A phenylalanine at the very end of the target's chain marked the binding site, a patch of β-strands and adjoining loops on a DUF481 domain-containing protein from Verrucomicrobiota. The binder was a nanobody (VHH). However reasonable they may look, the structures and binding effects described here were all computed, and none was measured.

Target sequence: MKYLAGLGGIFCACSSVAFAEVDSEIPLGIEAVTGLRTDYVHRGFQLAESALDFQLEAEIILSNNNSLSLGFAHLSESGEDFNETWSYLEFSHSFNKHLTSGASFTYRDRNESILQGGFDLGLFTSYSINDVWRWRNELNFDLGVDGVYLNTELEWSQIISNKSFVTIKAGLSWVSEYLERDGLNDFHTRLTYTYALSDQVSFTPFIGSSIQIEDKDADDILYGGLWFEVIF

Starting nanobody: EVQLVESGGGLVQAGGSLRLSCAASGFKFGLFDMDWYRQAPGKQRVVVASITKLRPIEYSNSVKGRFTISRDNAKNTVYLQMNSLKPEDTAVYYCAATRIGRTGFWYTYWGQGTQVTVSS

Predicted complex (target, then binder):
Amino acid sequence: MKYLAGLGGIFCACSSVAFAEVDSEIPLGIEAVTGLRTDYVHRGFQLAESALDFQLEAEIILSNNNSLSLGFAHLSESGEDFNETWSYLEFSHSFNKHLTSGASFTYRDRNESILQGGFDLGLFTSYSINDVWRWRNELNFDLGVDGVYLNTELEWSQIISNKSFVTIKAGLSWVSEYLERDGLNDFHTRLTYTYALSDQVSFTPFIGSSIQIEDKDADDILYGGLWFEVIF
Amino acid sequence: EVQLVESGGGLVQAGGSLRLSCAASGFKFGLFDMDWYRQAPGKQRVVVASITKLRPIEYSNSVKGRFTISRDNAKNTVYLQMNSLKPEDTAVYYCAATRIGRTGFWYTYWGQGTQVTVSS
């Protein structure tokens, strides 16, 4: 998945077991994000320019070590016909403070795109090296294009003040039979700066890039945007 | 307003026990990872025990088997049960709350600390 949101800055995970039995002691967190961006890049493909996005995610911490996230997102290209709607279910298991792994099931509906929508099955592992470095790996079986996407990312996050922090991500992806791409796909980066307007509301300007490796005909992409985030 | 208020510190003889509490308010406690840190005189602040929002627990080697961290999300409180205390455990103990999101860390809130003194 994300990829994409990484795009957005909403992430979490769970399972459906014992949902009712732990409701009083297991928190339910809801995050909503809205924003705009110069380009929409998904797994190294530019799918839209000048877009508005909206994301909503609920995280349910089901039991020790396990959480479930459910999400919905919509992206519309400004003044054009491209739209993408997707929903997902993500289960996470934490083995210890550092290591979390999980699986996701996503459905994407896209109109008139080079990437056909459909179901996407994901596996991920996240390793928190220390308080500021995190290493994330993901493997996705994109059933819409019958392709495989593999991504590894290193993320650095630093608190700047009581109300702000900076995050830098850099990653490398590999694909198999992904819309005629095979091999090393892209090198991608993103820089975000998040400022808290309150304990529940923040905004996050961002910039990022995708440097094409396998597809010599595709242009490298530089993008930017702004997200507003609300946590309930 | 975000607050983390530690309590339960004090003077205790070696071999004794103390139970620290950290009461949180002003944020969605259950979405945060919680840590206990300590800072001995002249030393850097170091993590002692951690419990994530998903409940995995980790201890520093110096306190394993003696300290137990727990959290009660209904009371917005994290605890540190400290048994078999040693003079080396003398420090100011701090509670910290951290939220980690997809865009990276949002931030860490810190308490003001509570003094634990273990006499021989």

Each variant was made from, and compared with, the template, meaning the best design up to that point. The starting nanobody was the first template, and it had no reliably modelled position on the target.

The paired edits K53P/R102K, in CDR2 and CDR3, were predicted to destabilize the complex. Proline removed a positive charge and restricted the backbone, while lysine kept arginine's charge but lacked its flat guanidinium group. Neither design could be placed on the target with confidence, so contacts could not explain the result, and the effects of the two edits could not be separated.

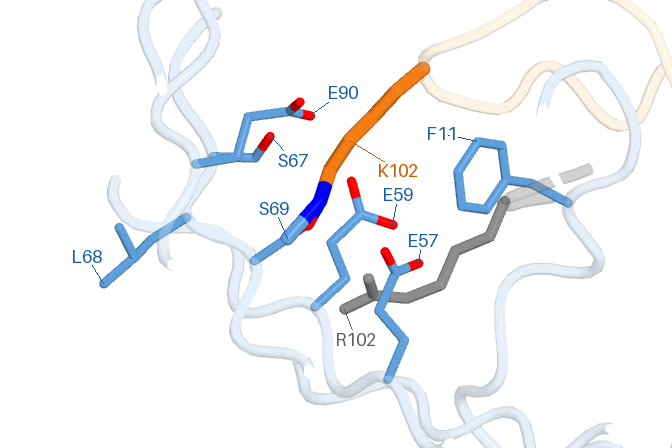
The R102K edit near target E57, E59 and E90, with the old binder laid onto the new pose, the old side chain in gray, the new one in orange and target residues in blue. Throughout, dashed lines are the polar contacts of just the one model drawn; some don't hold up in repeat predictions, and the text doesn't count them.

K53Q was also predicted to destabilize the complex. Glutamine left this CDR2 position polar but uncharged. The binding geometry remained uncertain, so a role for the lost charge could only be guessed at. The starting nanobody remained the template.

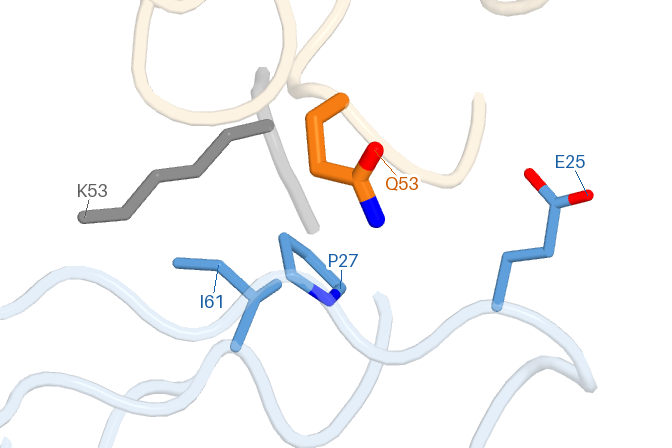
The K53Q edit near target E25, P27 and I61, with the old binder laid onto the new pose.

W106L, in CDR3, was predicted to stabilize the complex. The nanobody now took up a well-defined position, with its L106 resting against target F165, a natural pairing of an aliphatic side chain with an aromatic ring. The larger tryptophan may have been hard to accommodate there, although its own contacts were unknown. W106L was carried forward.

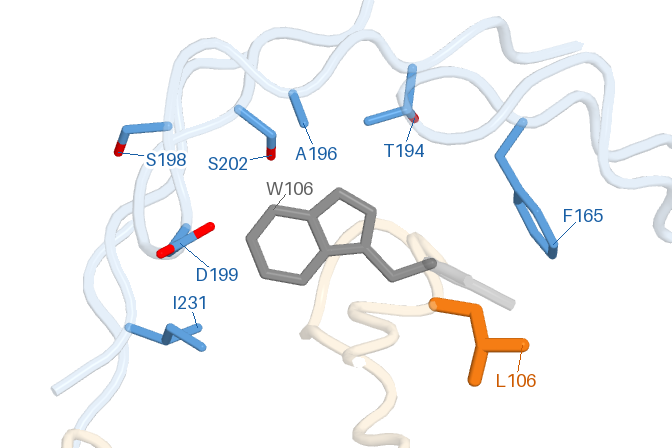
The W106L edit with target F165, T194, A196 and S202.

With G101L, also in CDR3, the prediction was a less stable complex. The template's glycine only grazed target E31 and E229, whereas leucine lay against E31. Nearby, binder R99 lost its hydrogen bond to the backbone of target F232, and binder R102 and T103 came away from target E31 and V33, respectively. A bulky, nonpolar group beside these carboxylates probably displaced the surrounding loop, and the edit was dropped.

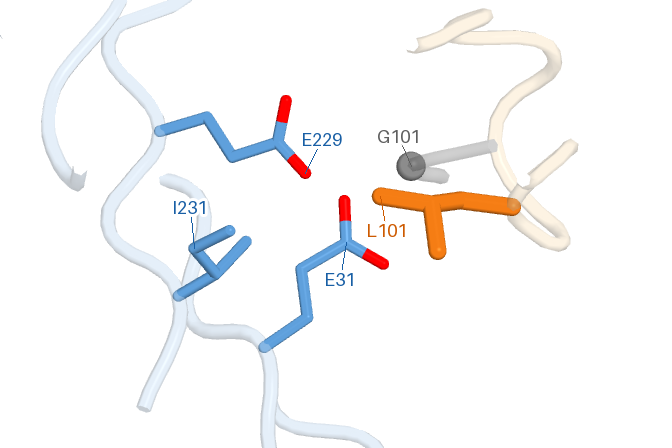
The G101L edit with target E31, E229 and I231.

L54S, in CDR2, was predicted to destabilize the complex. In the template, the leucine nestled against target I61, N65 and S94, and its backbone formed a hydrogen bond with that of N65. With serine, the nanobody could no longer be placed reliably. Serine could in principle make the same backbone bond, which suggested that leucine's nonpolar bulk helped seat the loop. L54 was retained.

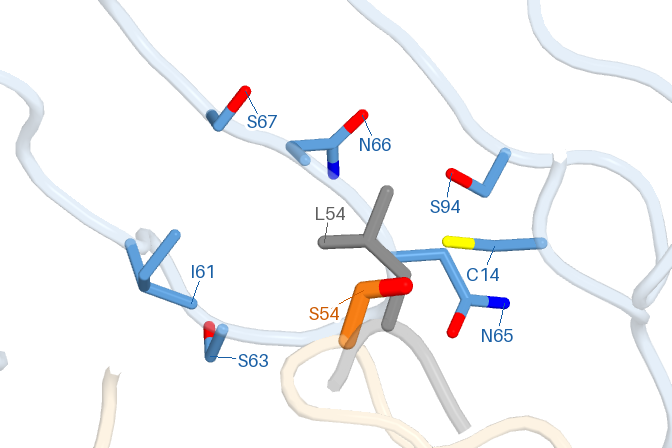
The L54S edit with target I61, N65, S67 and S94.

The CDR1 edit L31M was predicted to stabilize the complex by a large margin. Methionine kept leucine's contacts with target P27, L28, G29 and I61 and also reached E59. Elsewhere, binder R99 gained a hydrogen bond to the backbone of target I30, binder R102 met target V33, and binder F105 met target S202, although binder K28 lost its hydrogen bond to the backbone of target L28. The longer, unbranched side chain may have fitted this surface more closely and let CDR3 settle as well. The template now carried L31M/W106L.

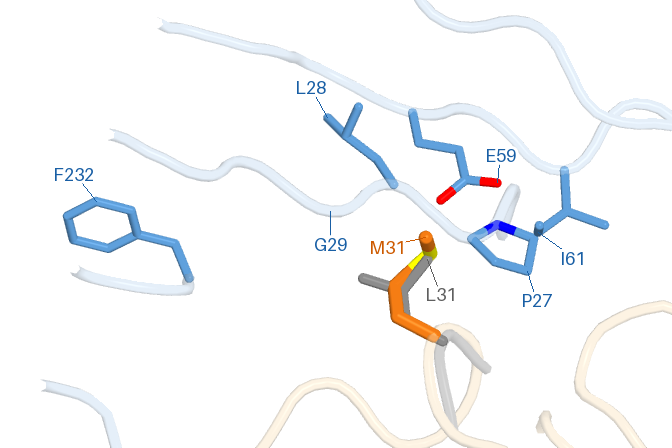
The L31M edit with target P27, L28, G29, E59 and I61.

G101R was predicted to destabilize the complex. Where glycine had only brushed target E31 and E229, arginine pressed against both and formed a salt bridge with E229. Binder K28 also regained its bond to the backbone of target L28. However, binder R99 lost its bond to the backbone of target I30, and binder R102 left target E31 and V33. Since leucine and arginine both disturbed these CDR3 neighbours, the likely problem was added bulk or the loss of glycine's backbone freedom, which a complementary charge did not offset. Glycine stayed.

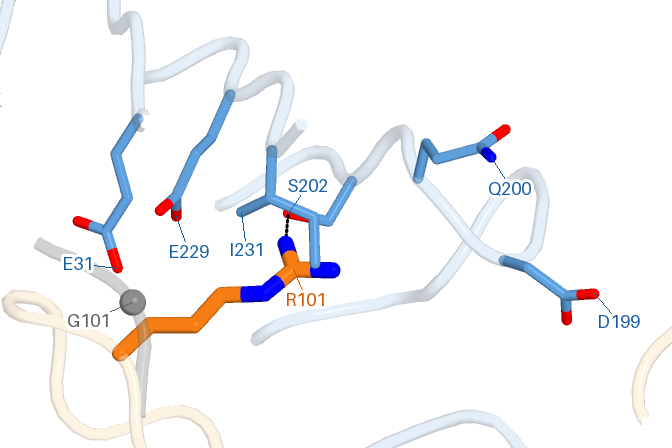
The G101R edit with target E31, E229 and I231.

F105T, in CDR3, left the predicted stability essentially unchanged. Phenylalanine had covered target F165, T194, A196 and S202. Threonine kept only F165 and T194 from that patch but added a hydrogen bond to target E229. Meanwhile, the backbone of binder T103 and the side chain of binder Y107 lost their hydrogen bonds to E229, and binder P56 lost contact with target K97. The new polar contact may have roughly balanced these losses, and the template was kept.

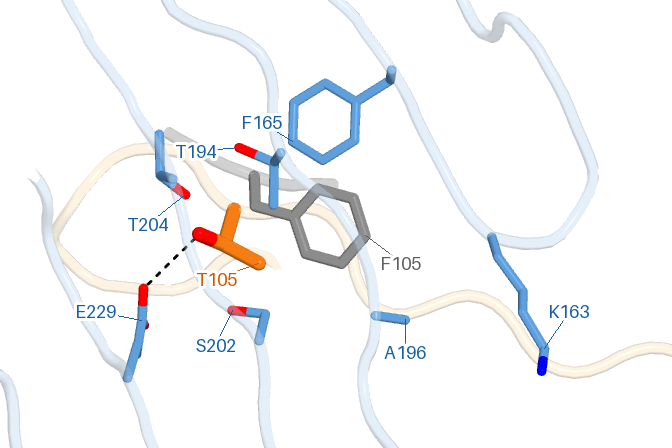
The F105T edit with target F165, T194, A196, S202 and E229.

Destabilization of the complex was the prediction for L54F. The ring preserved leucine's contacts with target I61, N65 and S94, including the backbone hydrogen bond, and extended to N66 and S67. The backbone of binder V2 also gained a bond to target D199. Against this, binder P56 parted from target K97, binder R102 parted from target V33, and binder R99 lost its bond to the backbone of target I30. The larger residue may have shifted the whole nanobody, gaining local contact at a cost elsewhere. Leucine, which outranked both a smaller and a larger replacement, was kept.

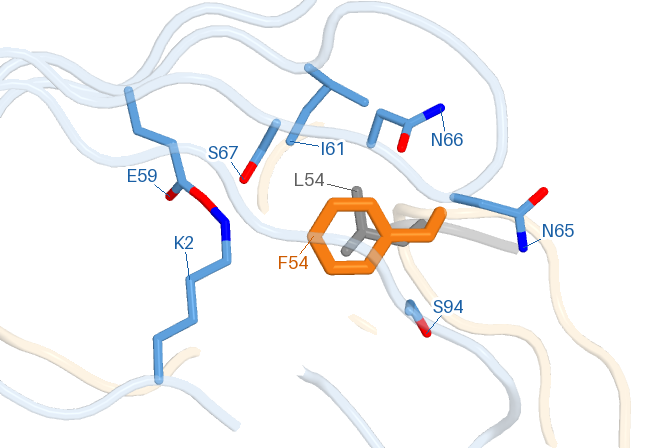
The L54F edit with target I61, N65, N66, S67 and S94.

Together, K28N/R55G, in CDR1 and CDR2, were predicted to stabilize the complex. Binder K28 had simply leaned on the target's terminal F232. Asparagine kept that contact and hydrogen-bonded to the backbones of target L28 and F232, a job well suited to a short amide. Binder R55 had touched target N64, whereas glycine made no lasting contact. Binder T103 also gained contact with target T204. The benefit could have come from the new hydrogen bonds, a more flexible CDR2 or both, since neither edit was tested alone. Both joined the template.

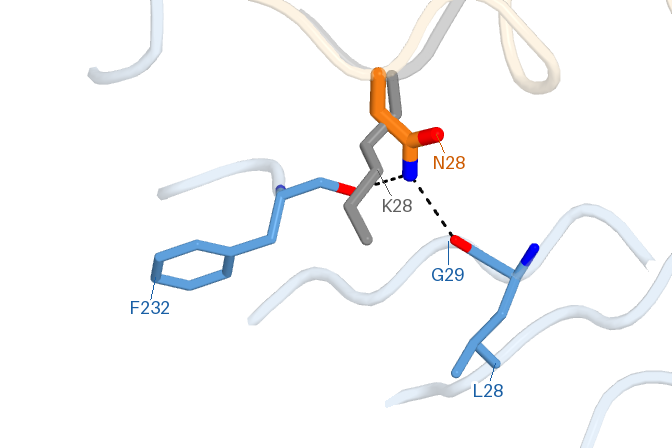
The K28N edit with target L28, G29 and F232.

R99W, in CDR3, was predicted to destabilize the complex. Arginine had lain against target I231 while donating hydrogen bonds to the backbones of I30 and F232. Tryptophan covered target G29, I30 and I231 but made neither bond. Binder R102 shifted too, gaining contact and a hydrogen bond with target Y88 while giving up E31, V33 and its backbone bond to E229, and binder F105 picked up target E31. The added packing apparently could not replace the lost polar anchors, so R99 stayed.

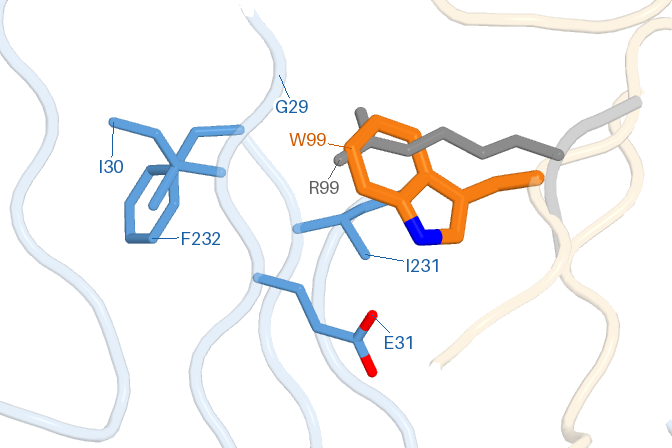
The R99W edit with target G29, I30, I231 and F232.

For the CDR3 pair R102K/L106I, the complex was predicted to lose stability. Arginine had stretched across target E31, V33 and E57, with a salt bridge to E57 and a bond from its backbone to E229. Lysine held no persistent contact, whereas isoleucine still touched target F165 as leucine had. Binder T103 gained a hydrogen bond to target E229, but binder Y107 lost its hold on that residue, and binder R99 lost its bond to target I30. The contacts pointed to R102K as the likelier cause, though it was never tested alone. Neither edit was kept.

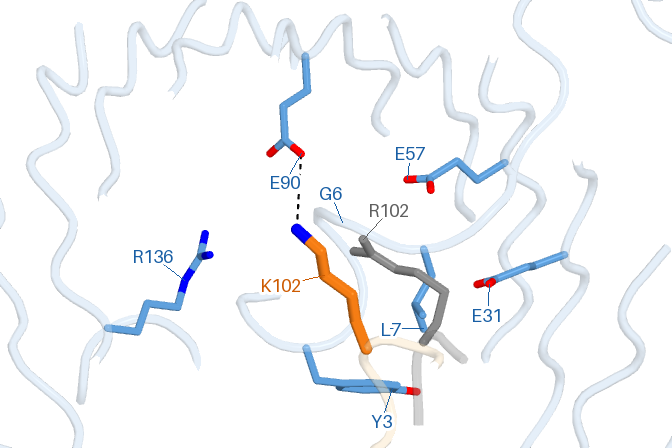
The R102K edit with target E31, E57 and E90.

F105S was predicted neither to stabilize nor to destabilize the complex appreciably. Of phenylalanine's partners, serine kept only target T194, and like threonine it hydrogen-bonded to target E229. Binder T103 also bonded to E229 and binder L106 reached target I159, while binder R102, T103 and Y107 lost packing against target V33, T204 and E229, respectively. Again a small hydroxyl side chain seemed able to compensate for the missing ring. The template did not change.

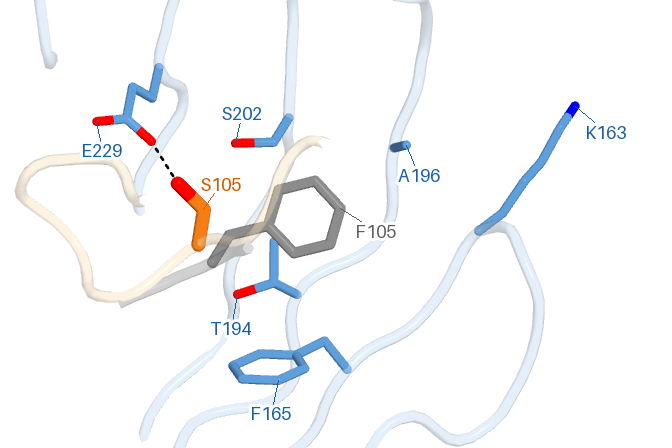
The F105S edit with target F165, T194, S202 and E229.

Y107H, in CDR3, was predicted to destabilize the complex. Tyrosine had fitted against target Q200, S202, E229 and I231 and hydrogen-bonded to S202 and E229. Histidine merely skimmed target A196, S198, D199 and Q200, probably because it was too short to reach the same partners. Binder R99 lost its bond to target I30, and binder R102 left target E31. Binder T103 traded packing on target E229 for a hydrogen bond, and binder P56 met target N65, but these gains apparently fell short. Y107 was retained.

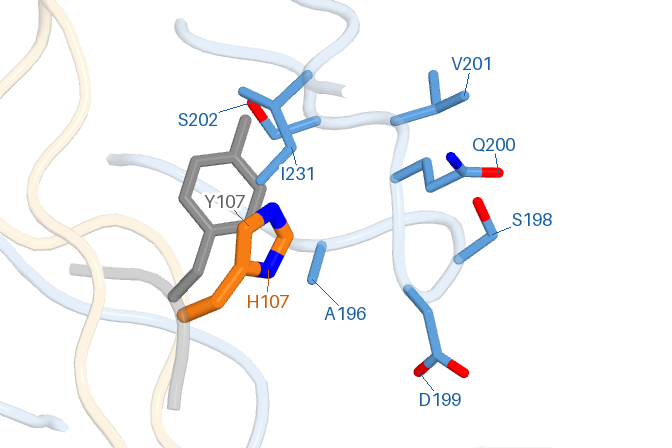
The Y107H edit with target D199, Q200, S202 and I231.

The best design overall carried K28N/L31M/R55G/W106L. It was predicted to form a far more stable complex than the starting nanobody, and its interface was modelled with confidence.

Final nanobody: EVQLVESGGGLVQAGGSLRLSCAASGFNFGMFDMDWYRQAPGKQRVVVASITKLGPIEYSNSVKGRFTISRDNAKNTVYLQMNSLKPEDTAVYYCAATRIGRTGFLYTYWGQGTQVTVSS

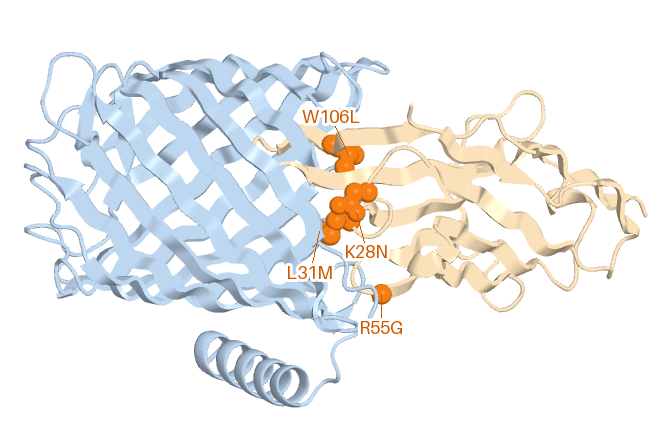
The whole final complex, with the target in pale blue, the binder in pale orange and the side chains that differ from the start as orange spheres.

Taken together, the predictions favored a binder that combined precisely placed polar groups with medium-sized nonpolar side chains. In CDR3, that meant an arginine at 99 to bond with the backbone of target I30 and F232, a tyrosine at 107 to reach target S202 and E229, and probably an arginine at 102 to pair with target E57. The preferred nonpolar residues were methionine at 31 against target P27 to G29 and I61, leucine at 54 against target I61 and S94, and leucine at 106 against target F165. Asparagine at 28, bonded to the target backbone, and glycine at 55 were favored as a pair. In the final model, CDR2 added salt bridges from binder K53 to target E59, consistent with the cost of K53Q, and from binder E58, which was never varied, to target K97.

Binder position 105 was tolerant, accepting phenylalanine, threonine or serine about equally. The predictions argued against putting bulk in place of glycine at 101, moving to a much smaller or larger residue at 54, returning to tryptophan at 106, and giving up the hydrogen bonds at 99 or 107. They also disfavored edits that won new local contacts while pulling binder R99 and R102 away from their partners on the target's strands.